The target is a thioesterase domain-containing protein from an unclassified member of the Betaproteobacteria, and the binder is an 87-residue minibinder.

Target sequence: MQGGMARSLGVRLISLTKKKVVAEMPIKPMHLNRAGRVNGGAIMAFADAVGAAGAVFNLPPGHRSGTIESKSNFFAAGKGPVLKAVSIPLHIGRTTSVWQTTIKNVDGGVAAIVTQTQIVIPAKSPGR
Starting binder, the first template: GEEEREKLKKEFENVREFLEENFGGVELVFEPTEEDVEAMVDYLIRMFGKENQVVKLIKEKLEEALRRGVRPNVWEILDQIYRKHFQ

Folding the sequences together gives this model.
Amino acid sequence: MQGGMARSLGVRLISLTKKKVVAEMPIKPMHLNRAGRVNGGAIMAFADAVGAAGAVFNLPPGHRSGTIESKSNFFAAGKGPVLKAVSIPLHIGRTTSVWQTTIKNVDGGVAAIVTQTQIVIPAKSPGR
Amino acid sequence: GEEEREKLKKEFENVREFLEENFGGVELVFEPTEEDVEAMVDYLIRMFGKENQVVKLIKEKLEEALRRGVRPNVWEILDQIYRKHFQ
């Protein structure tokens, strides 16, 4: 029933509109590397979920989206108690959208900026 | 009647499956603001149509959360609809 890496990470979508997605990820032991800092892979998965939600929220009926490119730049260690994300569209087109997600620590410092491209393709018909 | 209940159940399954496919694994627990409630309602109407009975039920629950200042949880709303209308 449930799936996706974002569920296991505890990602919460706080605000979801066509032009902005706000989310948070409370930090749990599973997020941490051996040095006690947030794992870069967890940050990438968080950003992917947030940008993908923006893309999905902009889909026309009968379509789905998927990530075809994602690039992460890490600027500081992620740390508890929560990471905050804001994603905005850089482009929303008929067949692609591009989302930039900024992830911050609670002190306001930027931990990462992630840019991802989402492809827009027809979904299978739910009826016949 | 039974025909209305069957239609409602099919609409419920379609909406739930769609939301699971697109938002499964994240918590849809957003701020109780007019902007966020309107955005979600408009999204559901765009995807399923304004006459979809499940969309109307979700809209009612989101508007209730807004009036009470409580953060709505769409998954809990779907559970509430299921419990009230189906077994």

Every structure and every binding outcome in these notes is computed by a model; none has been measured.

The first mutant carries A39L. A39 sits on the binder's second helix, where its small side chain packs against T17 and F57 of the target. The mutant is expected to be a weaker binder, so the template stays as it is. L39 still packs on T17 and F57, but its neighbors lose contacts: binder E35 no longer packs on T17, D36 gives up its hydrogen bond to the backbone of L16, and M40 comes away from F57. The likely reason is size, with the bulkier leucine disturbing the residues around it.

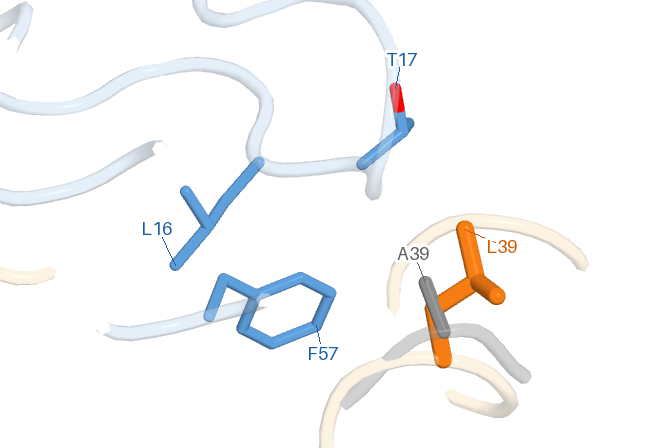
A39L in close-up, with the old side chain in gray, the new one in orange and target residues L16, T17 and F57 in blue. Dashes in these pictures mark polar contacts in a single prediction; some don't hold up in repeat predictions, and the text doesn't count them.

The next mutant combines E27N and E31D. E27 lies on the binder's first strand, pairing backbone to backbone with target V11 and L13 while its side chain packs on R12 and forms a salt bridge with it. E31, in the loop that follows, makes a backbone hydrogen bond with I14 and packs on it. Together the substitutions are predicted to impair binding, and the template is kept. N27 keeps the backbone pairing and its side chain gains a hydrogen bond to the backbone of V11, but the salt bridge is gone. D31 keeps its backbone bond and loses its packing. Elsewhere, binder E20 gains a salt bridge with target R7. Lost charge pairing at R12 may contribute, though the two changes cannot be separated.

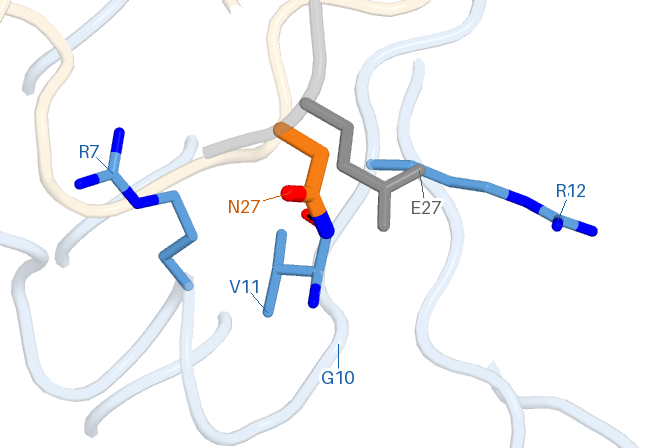
E27N in close-up, with target residues R7, G10, V11 and R12.

Now take F23N with V29D. F23, near the end of the first helix, packs on target L16, A53 and V56; V29, on the strand, only grazes L13 and I14. This double mutant ranks far worse, and the template does not change. Neither new residue has a reliably predicted position against the target, so there are no contacts to compare. A plausible inference is that polar N23 and charged D29 are poorly suited to greasy surroundings, but the share of each is unknown.

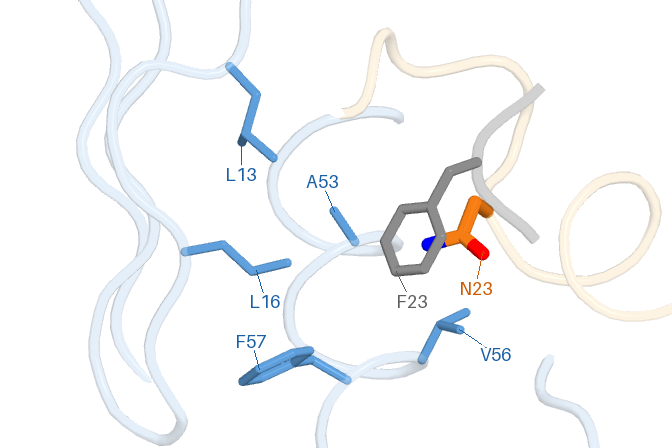
F23N in close-up, with target residues L13, L16, A53, V56 and F57.

Another double mutant pairs L28F with A39F. Binder L28 packs on target L13 from the strand, and A39 packs on T17 and F57 from the second helix. The predicted effect is close to neutral, so neither substitution is carried forward. F28 now reaches F57 as well as L13, and F39 touches L16, T17, K18 and F57. Against that, binder F23 trades L16 for F57, F30 trades I14 for L16, and E35 loses T17. It seems likely that the added aromatic contact is offset by this reshuffling.

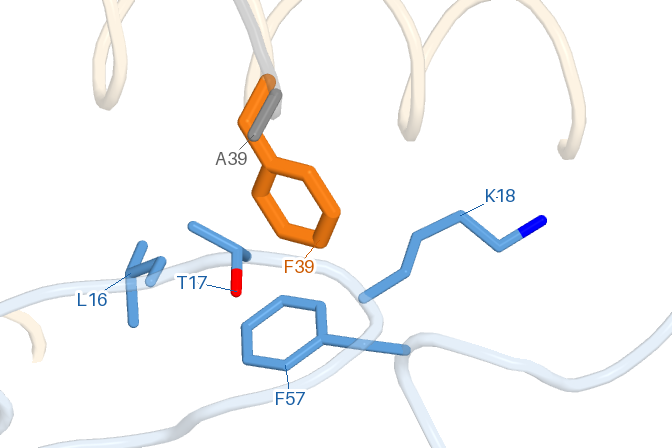
A39F in close-up, with target residues L16, T17, K18 and F57.

The next substitution is M47N, toward the end of the binder's second helix, where M47 packs on target P60 and P61. This mutant is expected to be a stronger binder and becomes the new template. Curiously, its contacts shrink. N47 only brushes P61, binder Y43 loses its hydrogen bond to the backbone of V56, and R46 loses the one to the backbone of L59. The contacts therefore do not explain the gain; they suggest only that methionine's packing on the prolines is dispensable.

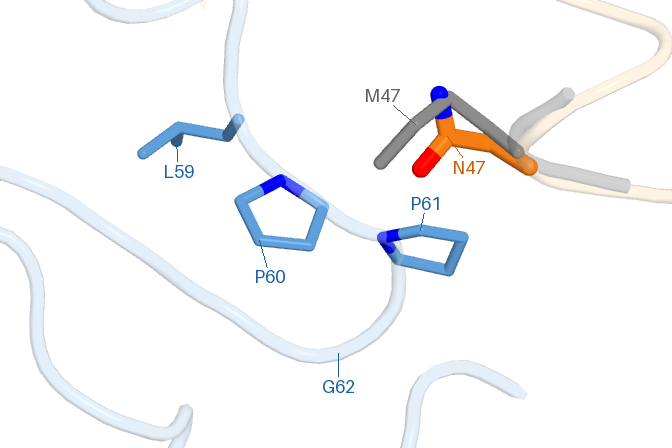
M47N in close-up, with target residues L59, P60, P61 and G62.

On this template, F30Y tests the loop after the binder's strand. F30 packs on target I14 and L16. Adding a hydroxyl to the ring is predicted to be harmless, but it brings no gain, and F30 stays in the template. Y30 keeps L16 and lets go of I14. Tyrosine remains large and aromatic, which probably explains why so little changes.

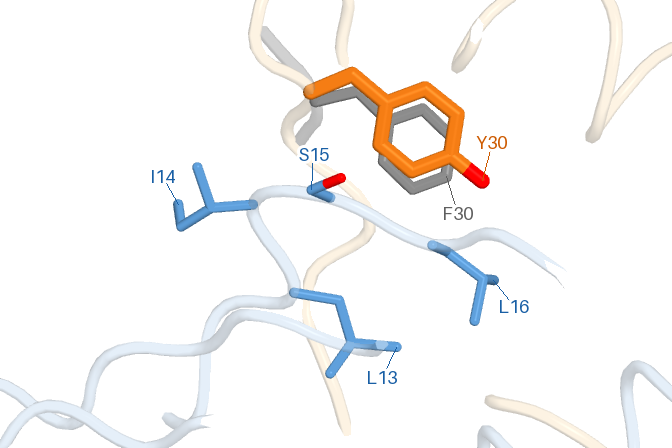
F30Y in close-up, with target residues L13, I14, S15 and L16.

E27R and L28M come together on the strand. In the current template, E27 pairs backbone to backbone with target V11 and L13 and packs on R12, while L28 packs on L13. The mutant ranks about level with the template, which is retained. R27 keeps the backbone pairing and the packing, even though it places a positive charge close to R12. M28 barely meets L13, while binder F30 picks up contacts with L13 and S15. Those new contacts may compensate for the like charges, but the pair cannot be untangled.

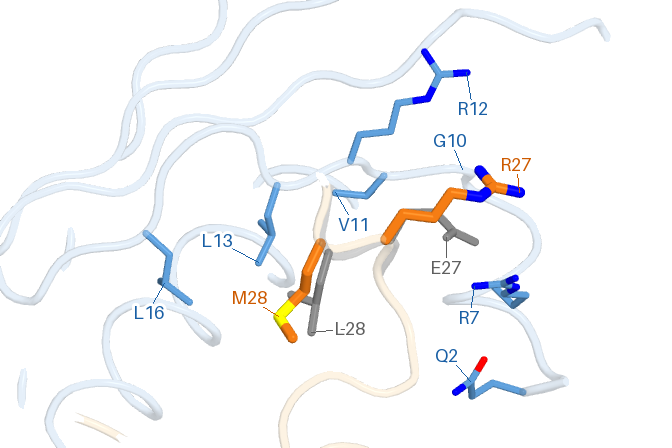
E27R and L28M in close-up, with target residues Q2, R7, G10, V11, R12, L13 and L16.

Next, D36A and Y43L alter two residues of the second helix. D36 packs on target S15 and hydrogen-bonds to it and to the backbone of L16; Y43 packs on V56 and F57. The predicted effect is strongly negative, and the template is unchanged. A36 has only a faint contact with L16, whereas L43 still packs on V56 and F57. Binder F23 swaps L16 for F57, L28 loses L13, and A39 loses T17. Alanine cannot replace the side-chain hydrogen bonds of D36, which is a likely part of the damage, although Y43L may share the blame.

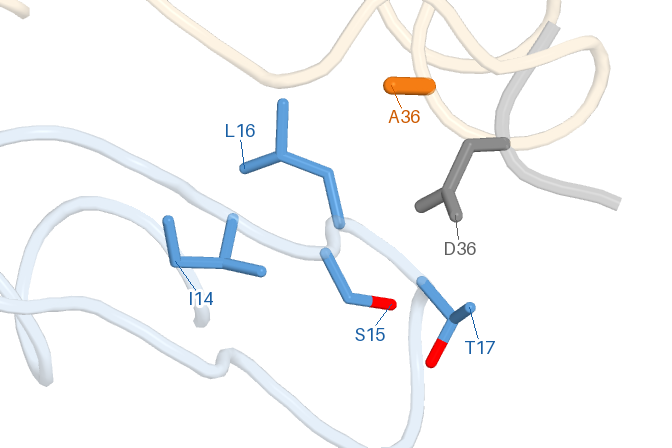
D36A in close-up, with target residues I14, S15, L16 and T17.

F30R returns to the loop, where binder F30 packs on target I14 and L16. The mutant is expected to be a weaker binder, and F30 is kept. R30 just touches L13 and I14. The probable reason is that a charged side chain gains little beside these hydrophobic residues.

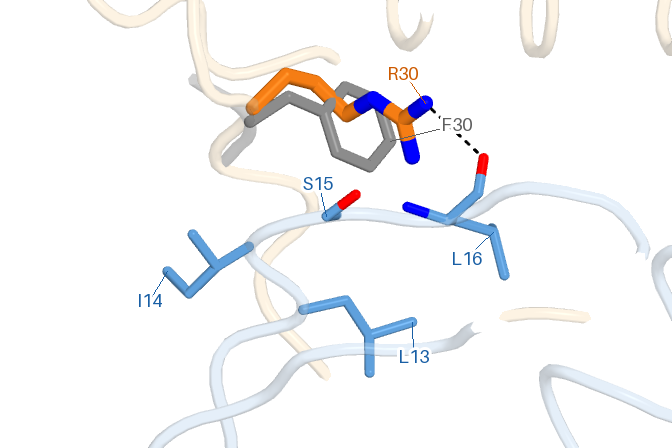
F30R in close-up, with target residues L13, I14, S15 and L16.

E27L and L28T revisit the strand. E27 pairs through its backbone with target V11 and L13 and packs on R12; L28 packs on L13. This combination is predicted to be harmful, so the template stands. L27 keeps the backbone bond with L13 but loses both the one with V11 and the packing on R12, and T28 hardly reaches L13. Threonine's smaller side chain offers less to a leucine, a reasonable partial explanation for a result that belongs to both changes.

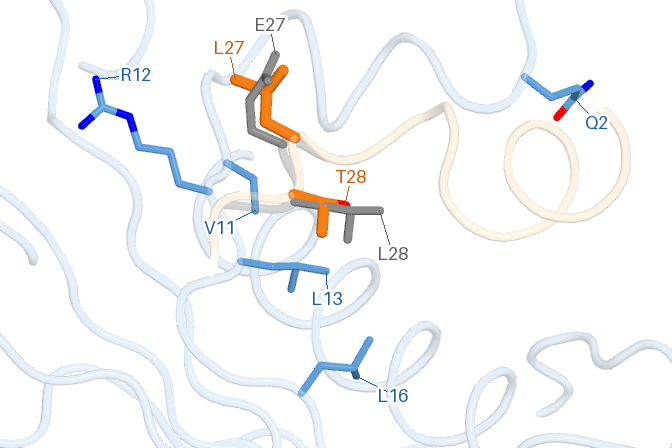
E27L and L28T in close-up, with target residues Q2, V11, R12, L13 and L16.

In the next mutant, F23G and G24Y in effect move the aromatic ring one position along. F23 packs on target L16, A53 and V56, while G24 has a slight contact with R7. The mutant ranks far worse, and the template is retained. G23 has no lasting contact with the target; Y24 packs on L13 and V56. An aromatic at 24 apparently does not stand in for the one at 23, though the two substitutions were not tried apart.

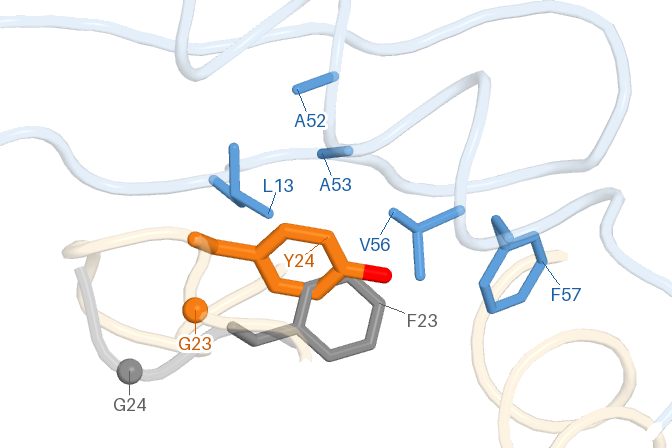
F23G and G24Y in close-up, the old binder laid onto the new pose, with target residues L13, A52, A53, V56 and F57.

F30V puts a smaller hydrophobic side chain in the loop position that packs on target I14 and L16. Little change is predicted, and F30 remains. V30 has only light contact with I14. Since valine loses most of the packing at no clear cost, an uncharged side chain may matter more here than a large one.

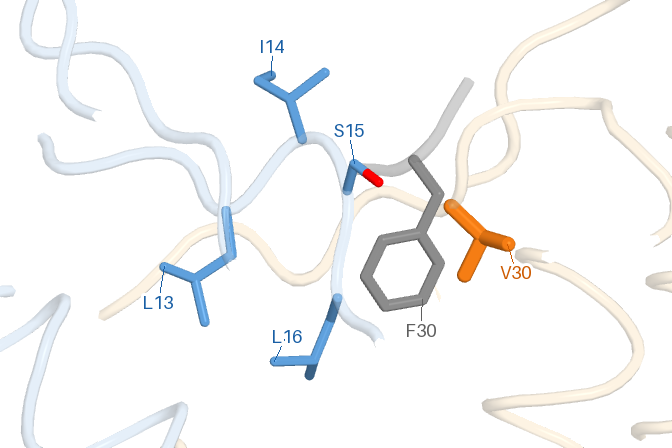
F30V in close-up, with target residues L13, I14, S15 and L16.

F23Y changes a single residue, the phenylalanine that packs on target L16, A53 and V56. The substitution is predicted to improve binding, and Y23 enters the template. It keeps all three contacts, adds L13, and its side chain hydrogen-bonds to the backbone of A53 and F57. The inference is direct: tyrosine retains the aromatic ring and adds a hydroxyl that can take part in hydrogen bonds.

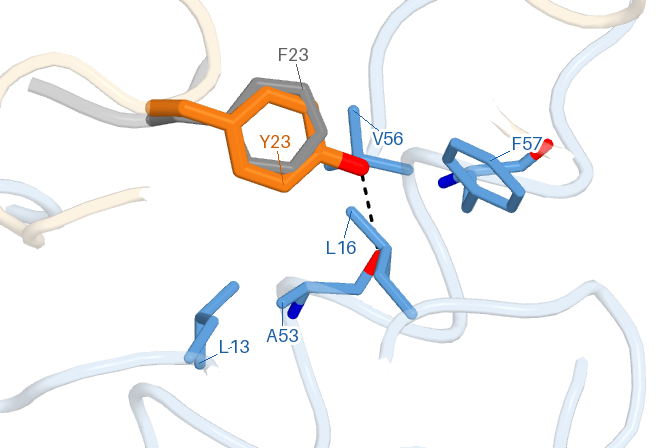
F23Y in close-up, with target residues L13, L16, A53, V56 and F57.

G25M replaces a loop glycine that lightly touches target A6 and R7. The mutant ranks worse than the template, which keeps its glycine. Yet M25 packs on A6 and forms a backbone hydrogen bond with R7, so the listed contacts do not explain the loss.

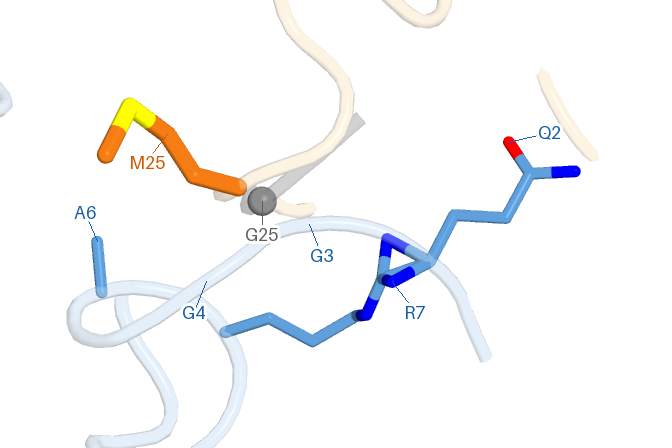
G25M in close-up, with target residues Q2, G3, G4, A6 and R7.

D36N is paired with L62M. D36 packs on target S15 and hydrogen-bonds to it and to the backbone of L16; L62, on the third helix, has no steady contact with the target. Binding is predicted to improve, and both substitutions join the template. N36 keeps its packing and hydrogen bond at S15, and its other bond now goes to the backbone of I14 instead of L16. M62 still has no steady target contact. Asparagine can hydrogen-bond without carrying a charge, which may suit this spot, but L62M could also contribute.

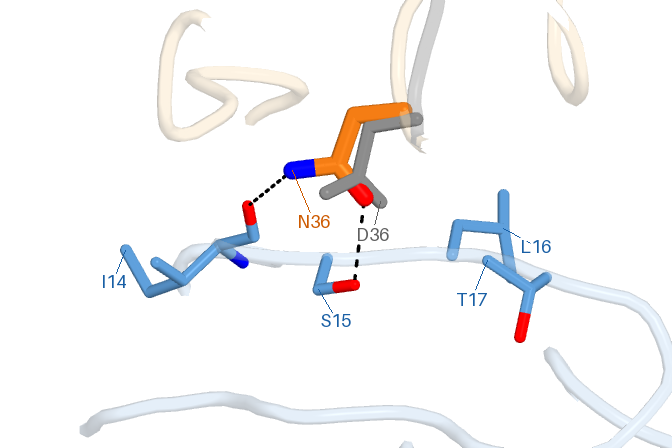
D36N in close-up, with target residues I14, S15, L16 and T17.

F12Y lies on the first helix, at a residue with no steady target contact. The mutant is expected to bind about as well as the template, which keeps F12. Y12 makes no steady contact either, consistent with the small effect.

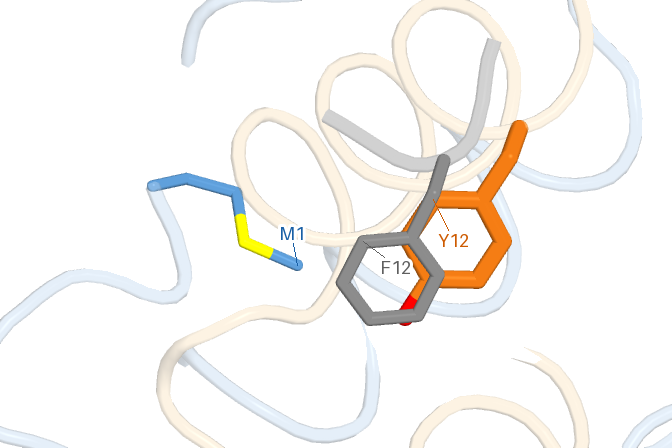
F12Y in close-up, with target residue M1.

V26F enlarges a loop residue that packs on target V11 and L13. The predicted effect is negligible, and V26 is kept. F26 holds both contacts and adds A49 and A53, so extra hydrophobic packing does not by itself bring a predicted gain.

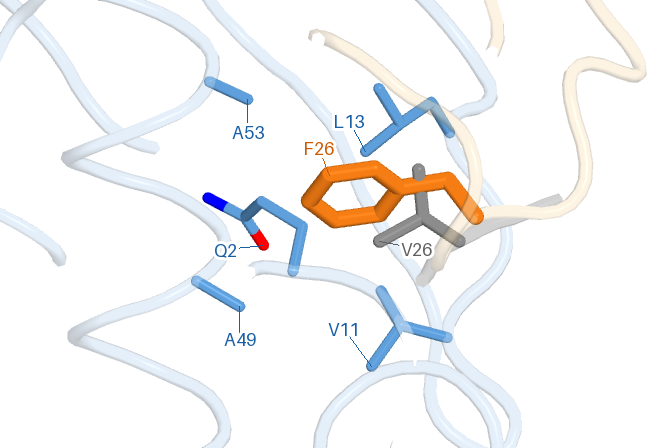
V26F in close-up, with target residues Q2, V11, L13, A49 and A53.

The template at this point is the best design overall. It carries F23Y, D36N, M47N and L62M, and is expected to be a far stronger binder than the starting design.

Final binder: GEEEREKLKKEFENVREFLEENYGGVELVFEPTEENVEAMVDYLIRNFGKENQVVKLIKEKMEEALRRGVRPNVWEILDQIYRKHFQ

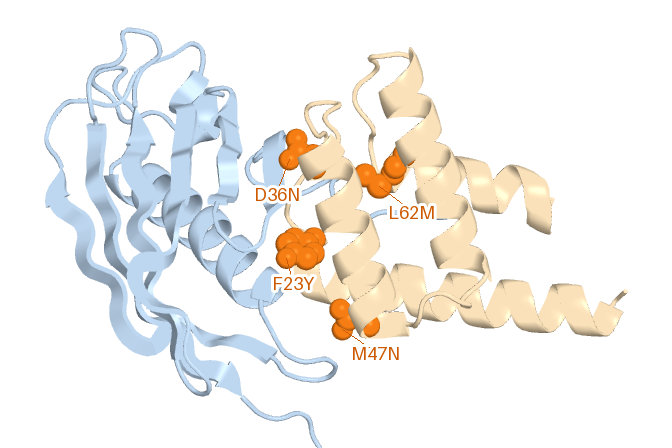
The whole final complex, with the target in pale blue, the binder in pale orange and the side chains that differ from the start shown as orange spheres.

What, then, does this target want from a binder? The predictions place most weight on position 23, which favors an aromatic ring among target L13, L16, A53 and V56, ideally with a hydroxyl to reach the backbone of A53 and F57. Asparagine and glycine there both appear in mutants that rank far worse, though each arrived with a second change.

Position 36 favors a side chain that can hydrogen-bond around I14, S15 and L16. Asparagine is the better-ranked choice and alanine looks risky, with the caution that both were tested alongside other substitutions. At 39, a small residue is the safe option: leucine is predicted to impair binding, and phenylalanine, tried with L28F, brings no gain.

Along the strand, backbone pairing with V11 and L13 recurs. At 27, glutamate is a sound choice and arginine appears tolerated, while the leucine and asparagine mutants rank worse, each with a partner change. At 28, a hydrophobic side chain facing L13 is favored over threonine, again with that doubt. Position 30 accepts phenylalanine, tyrosine or valine, but not arginine without a predicted cost.

Finally, glycine is preferred to methionine at 25, either valine or phenylalanine serves at 26, and asparagine is preferred to methionine at 47. The 25 and 47 results carry a shared warning: more contacts do not always mean stronger predicted binding.